Side-chain replacements in a nanobody directed against NrdH

The target was the bacterial glutaredoxin-like protein NrdH: MTAINIKSARVVIYTTLRCPHCQHLKRWLKRNKVPFLDFNVGKPGKMQKQFFEIGGQTVPLIVIGSNKFVGFNPNQLKKVLQREGLL

The starting nanobody, numbered sequentially along its chain, was: QVKLQQSGGGLVQPGGSLRLSCAASESLSKALTVGWYRQAPGNQRELVATITRGGIIDYADSVKGRFTISRDNAKNTVYLQMNNLEPGDTAVYYCNLRRQLRSGQVRFYWGQGTQVTVSS

Computed backbone of the complex, before any changes:
């Protein structure tokens, strides 16, 4: 059993409001019972700064370990999560 | 890709005015949000003003009543009129545009930055 958010730091997503692909990603992760930390980068602040410092330009951005994935591709995401033991 | 070209900065005395311009290479009507941010040395980039596709305008408290954001869709240009400038307004100003891509992703585009200096 996974404790919430701090233990789910293995999957971090960067999102904004009014982002359909971000909404699809979050719904998919929830449906598949994958814990994640959602950093809203819609307004200036620590999370937006961090997003740009790691090279972010487009949301959603998914970070799993040292790997970054732009956008939501369910097939790719499933394979990565299975490899990491998170599915 | 949307390119943003800024102009209009410079050096001004306290109490003065400047108008910043940001010309987009594509129609502003496709943007979810356009706006202006600023960054003083050693500080985080902060929101100054935004205008949504639906016309909702938001200002940072520190600039309300002094700054006005507007856009001209025919010229694909967003403006920031800055009146009654103070030394605390000294910063590099960046225009920003958010656009929904066909995939449903949202991409941020930034102008090159324009220095505004208000010397006391």
């Amino acid at each position: 059993m996974t404790a919430i958010n701090i233990k789910s730091a293995r999957v971090v997503i960067y999102t904004t409001l009014r982002c359909p692909h971000c909404q699809h990603l979050k719904r998919w992760l929830k449906r598949n019972k994958v814990p994640f930390l959602d950093f809203n980068v819609g307004k200036p602040g620590k999370m937006q700064k961090q997003f740009f410092e790691i090279g972010g330009q487009t949301v959603p951005l998914i970070v799993i370990g040292s790997n970054k994935f732009v956008g939501f591709n369910p097939n790719q995401l499933k394979k990565v999560l299975q490899r990491e033991g998170l599915l | 890709q949307v390119k943003l070209q800024q102009s209009g900065g410079g050096l001004v005395q306290p109490g003065g005015s400047l108008r910043l311009s940001c010309a987009a290479s594509e129609s502003l009507s496709k943007a979810l949000t356009v706006g202006w941010y600023r960054q003083a040395p050693g500080n985080q980039r902060e929101l100054v003003a935004t205008i949504t596709r639906g016309g909702i305008i938001d200002y940072a408290d520190s600039v309300k009543g002094r700054f006005t954001i507007s856009r001209d869709n025919a010229k694909n240009t967003v403006y920031l009129q800055m009146n009654n400038l103070e030394p605390g307004d000294t910063a590099v100003y960046y225009c920003n545009l958010r656009r929904q891509l066909r995939s449903g992703q949202v991409r941020f585009y930034w102008g090159q930055g324009t220095q505004v200096t208000v010397s006391s």

All structures and binding changes here were computed rather than measured, and reflect how a predictive model rated each mutant's interface.

(1) The first mutant had tryptophan in place of Arg107, in the nanobody's CDR3, and it seemed from the prediction to bind less strongly than the starting design. The arginine had hydrogen-bonded to target Gln57 and lain against both that residue and Thr58. The tryptophan mutant could not be placed reliably on the target. A rigid aromatic ring was perhaps a poor substitute for a flexible hydrogen-bond donor beside this polar loop. The starting design remained the current lead.

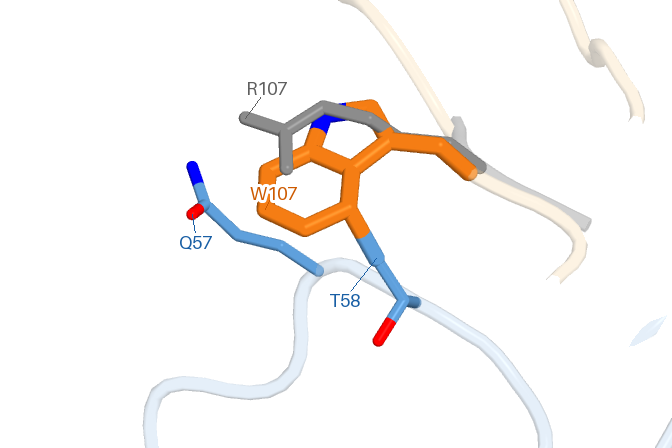
Tryptophan in place of Arg107 beside target Gln57 and Thr58, with the old side chain in gray, the new one in orange and the target's residues in blue. These views use one predicted model apiece and draw its polar contacts as dashes; the text goes by what most predictions agree on, which may be fewer bonds.

(2) Carrying lysine in place of Val106, also in CDR3, the nanobody was predicted to be a weaker binder than the current lead. Valine had rested against target Cys19 and Val59 while its backbone hydrogen-bonded to that of Val59. No dependable binding geometry emerged for the lysine, whose long, charged side chain probably suited this close, largely nonpolar spot poorly. Valine was retained.

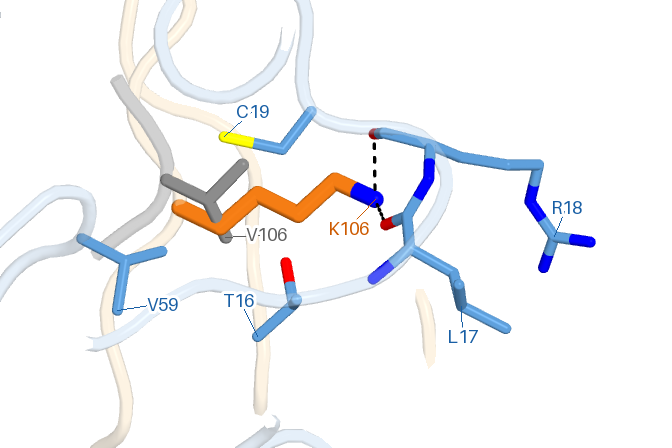
Lysine in place of Val106, shown with target Thr16, Arg18, Cys19 and Val59.

(3) With arginine in place of Ser103 and leucine in place of Phe108, both in CDR3, predicted binding weakened. Ser103 had only grazed target His21, whereas Phe108 had sat among Thr16, Phe51, Phe52 and Val59 and formed a backbone hydrogen bond with Gln57. The mutant's position on the target was uncertain. Losing the ring was a plausible cause, but its effect could not be separated from that of the added arginine, and neither replacement was kept.

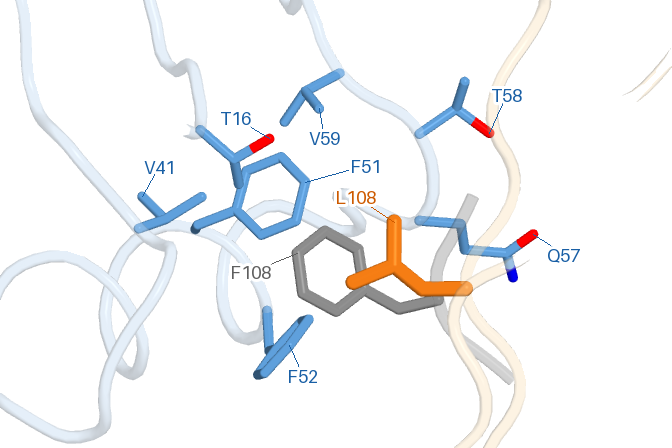
Leucine in place of Phe108, overlaid on the earlier design's pose, with target Thr16, Phe51, Phe52 and Val59 among the residues drawn.

(4) The next mutant had lysine in place of Phe108 alone, and its computed affinity was seemingly lower than that of the current lead. Again the model found no convincing arrangement of the two proteins. Phenylalanine had offered a broad nonpolar face to target Phe51 and Phe52. Lysine lacks that face and carries a charge that is costly to bury, which suggested that this patch preferred an aromatic partner. Phe108 stayed.

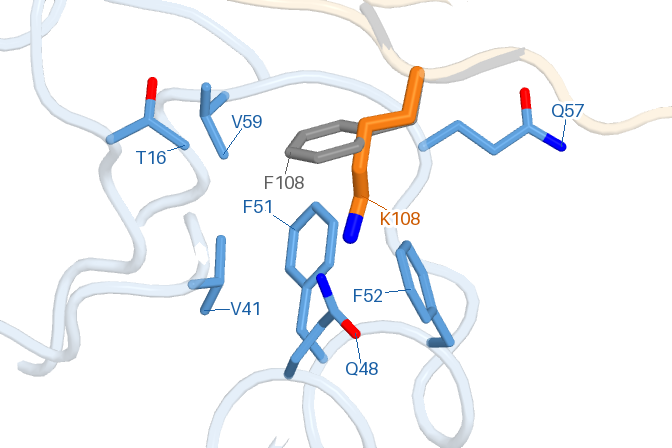
Lysine in place of Phe108, overlaid on the earlier design's pose, near target Val41, Phe51, Phe52 and Gln57.

(5) When the CDR3 carried lysine in place of Arg98 and phenylalanine in place of Gly104, affinity was predicted to fall. Arg98 had leaned on target Gly42 and hydrogen-bonded to its backbone, while Gly104 had made a main-chain hydrogen bond with His21. The mutant had no well-defined placement. The shorter reach of lysine or the bulk of phenylalanine could each have been responsible, and both were discarded.

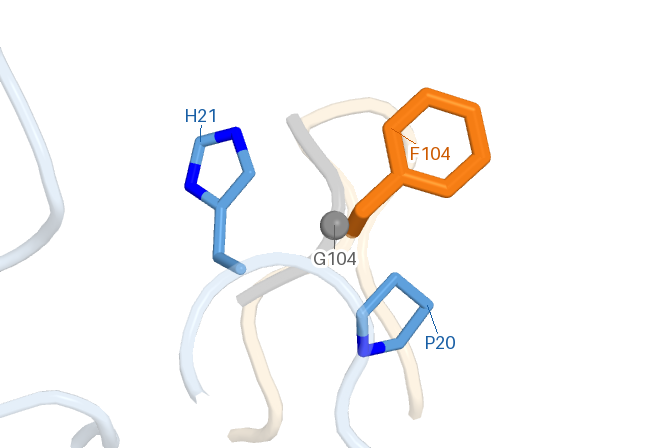
Phenylalanine in place of Gly104, next to target Pro20 and His21.

(6) The model suggested that serine in place of Gly104 left affinity lower than before. Even this small side chain left the complex without a trustworthy structure. Glycine can adopt backbone angles that are unfavorable for other residues, so the loop may have needed it to present its main chain to target His21. That reading also fitted the preceding phenylalanine mutant, and glycine was preserved.

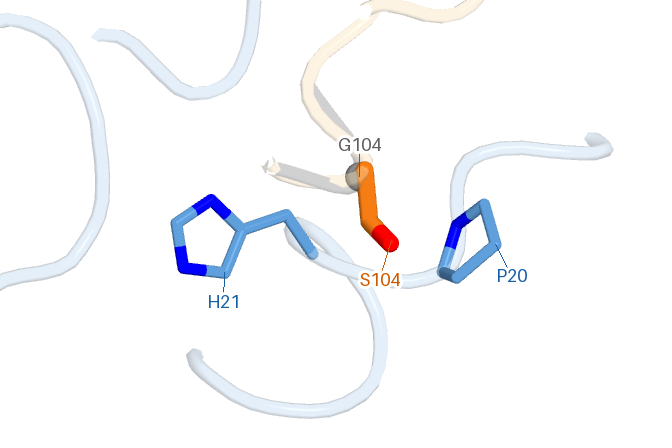
Serine in place of Gly104, next to target Pro20 and His21.

(7) The mutant with alanine in place of Val106 seemed, in the model, to bind more strongly than the current lead. Alanine kept the backbone hydrogen bond with target Val59 but gave up valine's side-chain contacts with Cys19 and Val59. Elsewhere, the nanobody's Arg98 moved from target Gly42 to Thr16, and its Phe108 lost touch with Val59. These mostly subtractive changes did not account for the gain, although a smaller side chain may have let the two backbones meet with less strain. This mutant became the current lead.

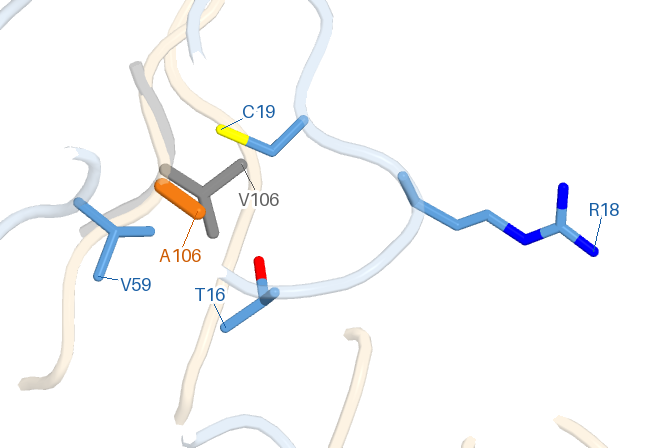
Alanine in place of Val106, shown with target Thr16, Arg18, Cys19 and Val59.

(8) Carrying threonine in place of Asp58, in CDR2, the nanobody was predicted to be a stronger binder than the current lead. Neither residue made a persistent contact with the target, and the only other change was that the nanobody's Arg98 left target Thr16. The replacement removed a negative charge, but the contacts offered no explanation for the improvement. It was carried forward.

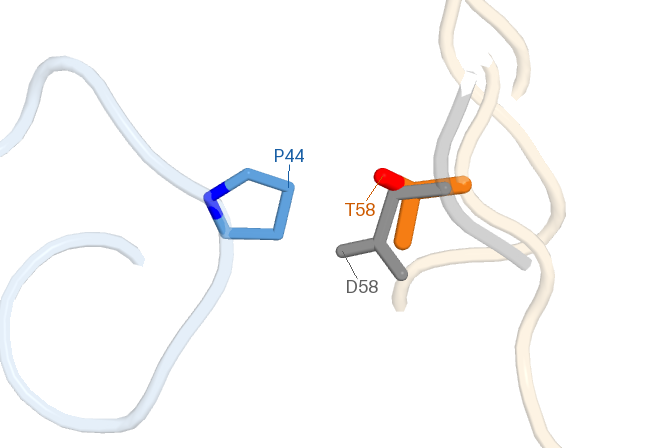
Threonine in place of the nanobody's Asp58, with target Pro44.

(9) With leucine in place of Gln100, in CDR3, predicted binding weakened sharply. The glutamine had merely brushed target Arg18 and Pro20, yet the leucine mutant could not be positioned with any certainty. Such marginal contacts did not explain so large a loss, and the current lead kept its glutamine.

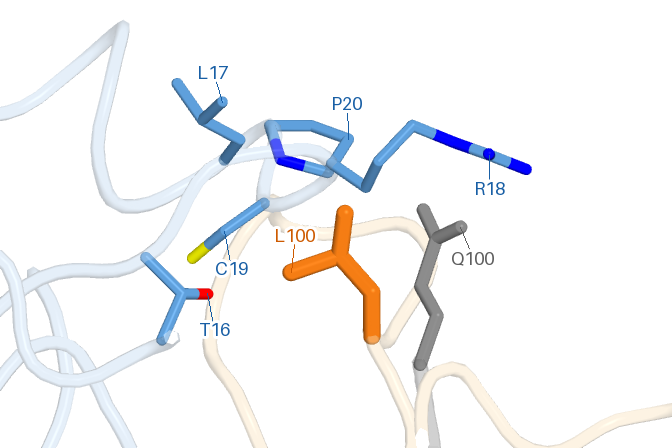
Leucine in place of Gln100, overlaid on the earlier design's pose, near target Arg18, Cys19 and Pro20.

(10) For the mutant with glutamate in place of Leu32, in CDR1, computed affinity was much higher than that of the current lead. Leucine had lain against target Arg18 without any means of pairing with its charge. Glutamate preserved that contact and added a salt bridge, the likeliest source of the gain. In addition, the nanobody's Arg98 returned to target Thr16 and its Gln100 settled against Pro20. Glu32 was adopted.

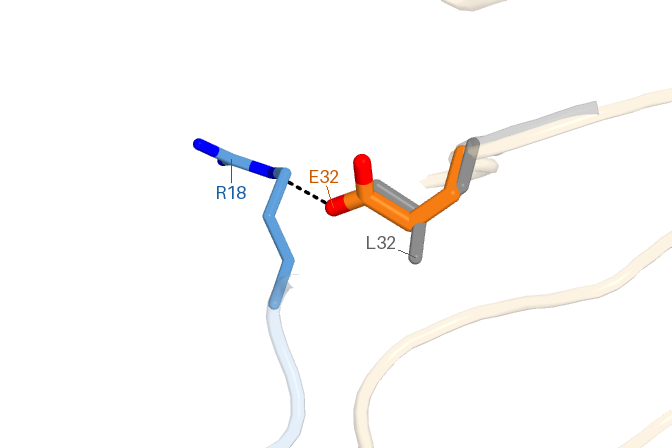
Glutamate in place of Leu32, beside target Arg18.

(11) When the CDR3 carried leucine in place of Gln100 together with methionine in place of Gln105, affinity was predicted to rise. Leu100 made only glancing contact with target Arg18, Cys19 and Pro20, whereas the glutamine had rested on Pro20. Met105 retained its predecessor's contacts with target His21, Thr58 and Gly71 and also reached Val59, a suitable neighbor for a flexible nonpolar chain. Leu100 had been unfavorable alone, but Glu32 had since been introduced, so the gain could not be assigned to methionine. Both replacements entered the current lead.

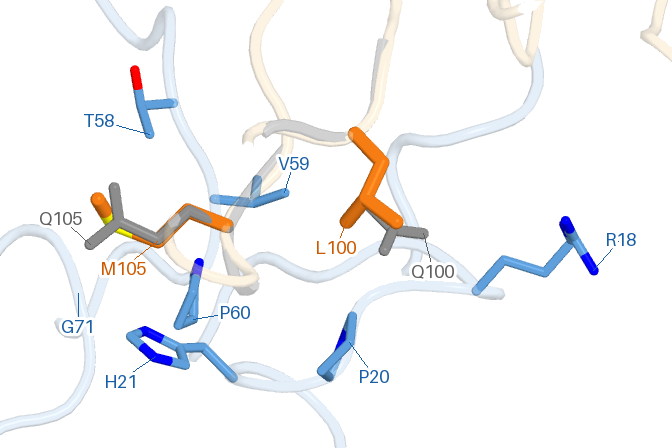
Methionine in place of Gln105 and leucine in place of Gln100, with target Arg18, Pro20, His21, Thr58, Val59 and Gly71.

(12) The model suggested that tryptophan in place of Ala106, combined with histidine in place of Arg107, left affinity far lower than before. Tryptophan kept the backbone bond with target Val59, touched Cys19 and Val59, and hydrogen-bonded to Thr16 and the backbone of Arg18. Histidine lay against Gln57 but exchanged the arginine's hydrogen bond to it for one to target Thr58. The nanobody's Arg53 also no longer sat near the like-charged target Arg18. These apparently favorable changes did not explain the loss. Crowding at position 106 was possible, though the histidine may have contributed, and neither was kept.

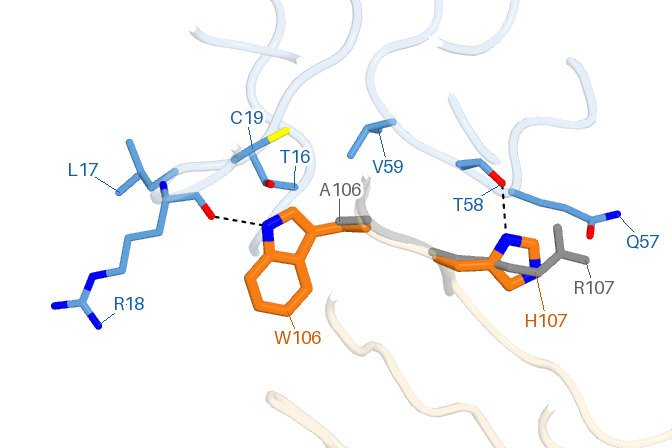
Tryptophan in place of Ala106 and histidine in place of Arg107, with target Thr16, Arg18, Cys19, Gln57, Thr58 and Val59.

(13) The mutant with tyrosine in place of both Arg53, in CDR2, and Leu101, in CDR3, seemed from the prediction to bind far less strongly than the current lead. Arg53 had been close to the positive charge of target Arg18, and Leu101 had made no lasting contact. Removing the like charge might have been expected to help, but the mutant had no reliable docked structure. The earlier contacts did not show which tyrosine was responsible, and both were dropped.

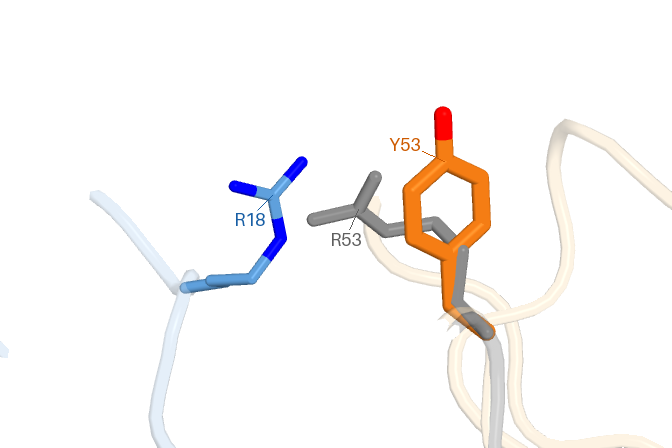
Tyrosine in place of Arg53, overlaid on the earlier design's pose, near target Arg18.

(14) Carrying isoleucine in place of Ala106, the nanobody was predicted to be a much weaker binder than the current lead. Isoleucine maintained the backbone bond with target Val59 and restored the contacts with Cys19 and Val59 that valine had once made, while the nanobody's Arg98 lost Thr16. As with valine, additional contact here accompanied a poorer result, which suggested that there was too little room for a branched side chain. Alanine remained.

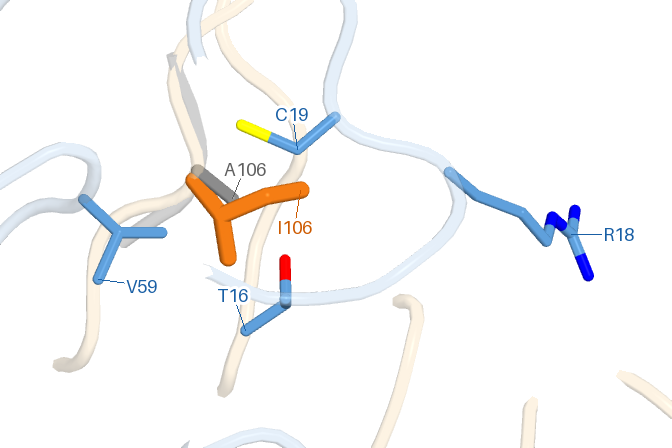
Isoleucine in place of Ala106, shown with target Thr16, Arg18, Cys19 and Val59.

(15) With leucine in place of Ala106, predicted binding weakened greatly. Leucine touched target Val59 and kept the backbone bond, but other contacts shifted. The framework residue Tyr37 lost its hydrogen bond to target Gln48 and its contact with Phe52, meeting Pro44 instead, and the nanobody's Arg98 again left Thr16. The extra bulk may have altered how the whole nanobody sat, consistent with every larger residue tried here faring worse than alanine. The current lead was unchanged.

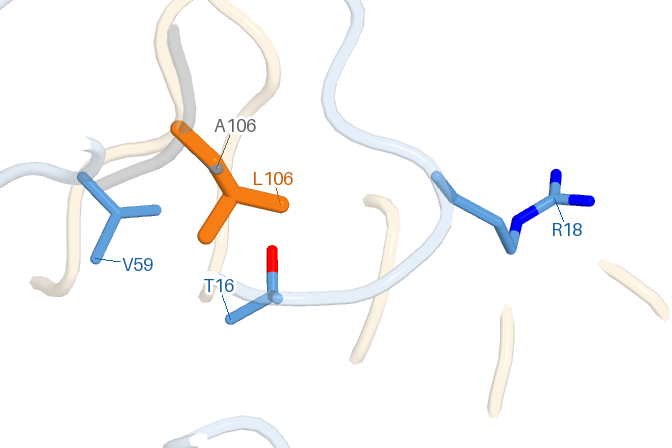
Leucine in place of Ala106, shown with target Thr16, Arg18 and Val59.

(16) For the mutant with leucine in place of Arg98, computed affinity was seemingly higher than that of the current lead. In that lead, the arginine had contacted target Thr16 and Gly42 and hydrogen-bonded to the Gly42 backbone. Leucine only skimmed these residues, while Thr50 in the nanobody's CDR2 came to rest on target Pro44. A shorter, uncharged side chain may have let this edge of the interface settle more closely, outweighing the lost hydrogen bond. Leu98 was carried forward.

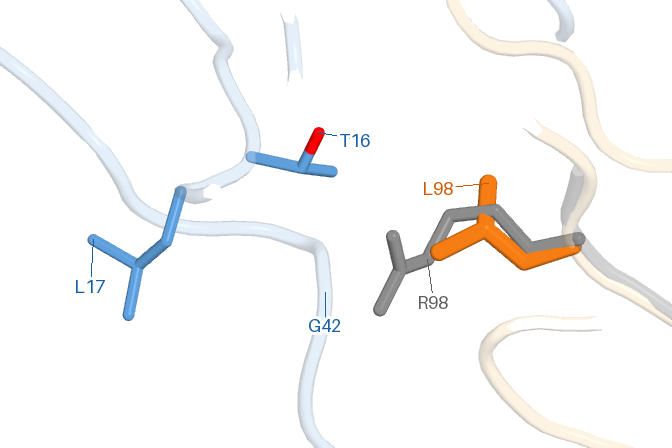
Leucine in place of Arg98, with target Thr16, Leu17 and Gly42.

(17) When the nanobody carried glutamine in place of Phe108, affinity was predicted to fall steeply. The ring had been lodged against target Val41, Phe51 and Phe52. Glutamine kept Phe52 and the backbone bond with Gln57, touched Gln57 and hydrogen-bonded to the Gly56 backbone, but abandoned Val41 and Phe51. The nanobody's Met105 gained target Pro60, whereas its Gln44 and Arg107 ceased to lie against target Lys49 and Thr58, respectively. A new polar bond apparently could not compensate for leaving the hydrophobic patch partly uncovered, and phenylalanine was retained.

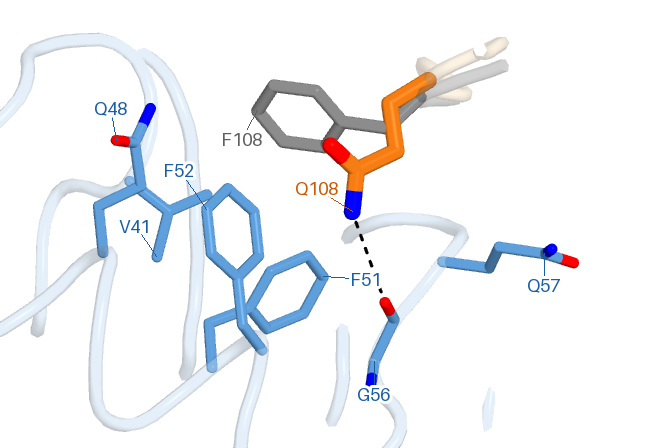
Glutamine in place of Phe108, with target Val41, Phe51, Phe52, Gly56 and Gln57.

The best design overall was the sixteenth mutant, which combined Glu32, Thr58, Leu98, Leu100, Met105 and Ala106. Its interface was modelled with confidence, and it was predicted to bind far more strongly than the starting nanobody. Its sequence was: QVKLQQSGGGLVQPGGSLRLSCAASESLSKAETVGWYRQAPGNQRELVATITRGGIITYADSVKGRFTISRDNAKNTVYLQMNNLEPGDTAVYYCNLLRLLRSGMARFYWGQGTQVTVSS

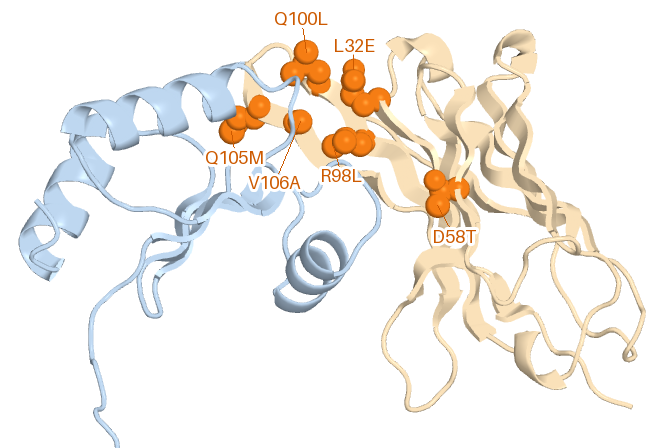
The whole final complex, with the target in pale blue, the nanobody in pale orange and the side chains that differ from the start as orange spheres.

Taken together, the predictions favored a CDR3 that hydrogen-bonded through its main chain to target His21, Gln57 and Val59. The preferred nanobody residues along this stretch were glycine at 104, alanine at 106, arginine at 107 for hydrogen bonds to target Gln57 and Thr58, and phenylalanine at 108 against Val41, Phe51 and Phe52. Methionine at 105 fitted against target His21, Thr58, Val59 and Gly71, although it was tested only together with Leu100. Outside this stretch, the predictions favored an acidic residue at 32 opposite target Arg18, leucine over arginine at 98 and, for unclear reasons, threonine over aspartate at 58. The nanobody's Tyr37, Gln44, Leu47, Thr50 and Trp110 covered target Pro44 and the helix from Gln48 to Glu53, but were never varied. The predictions argued against a side chain at 104, anything larger than alanine at 106, tryptophan at 107 and a polar or charged residue at 108, and they gave no support to adding bulk simply to gain contacts.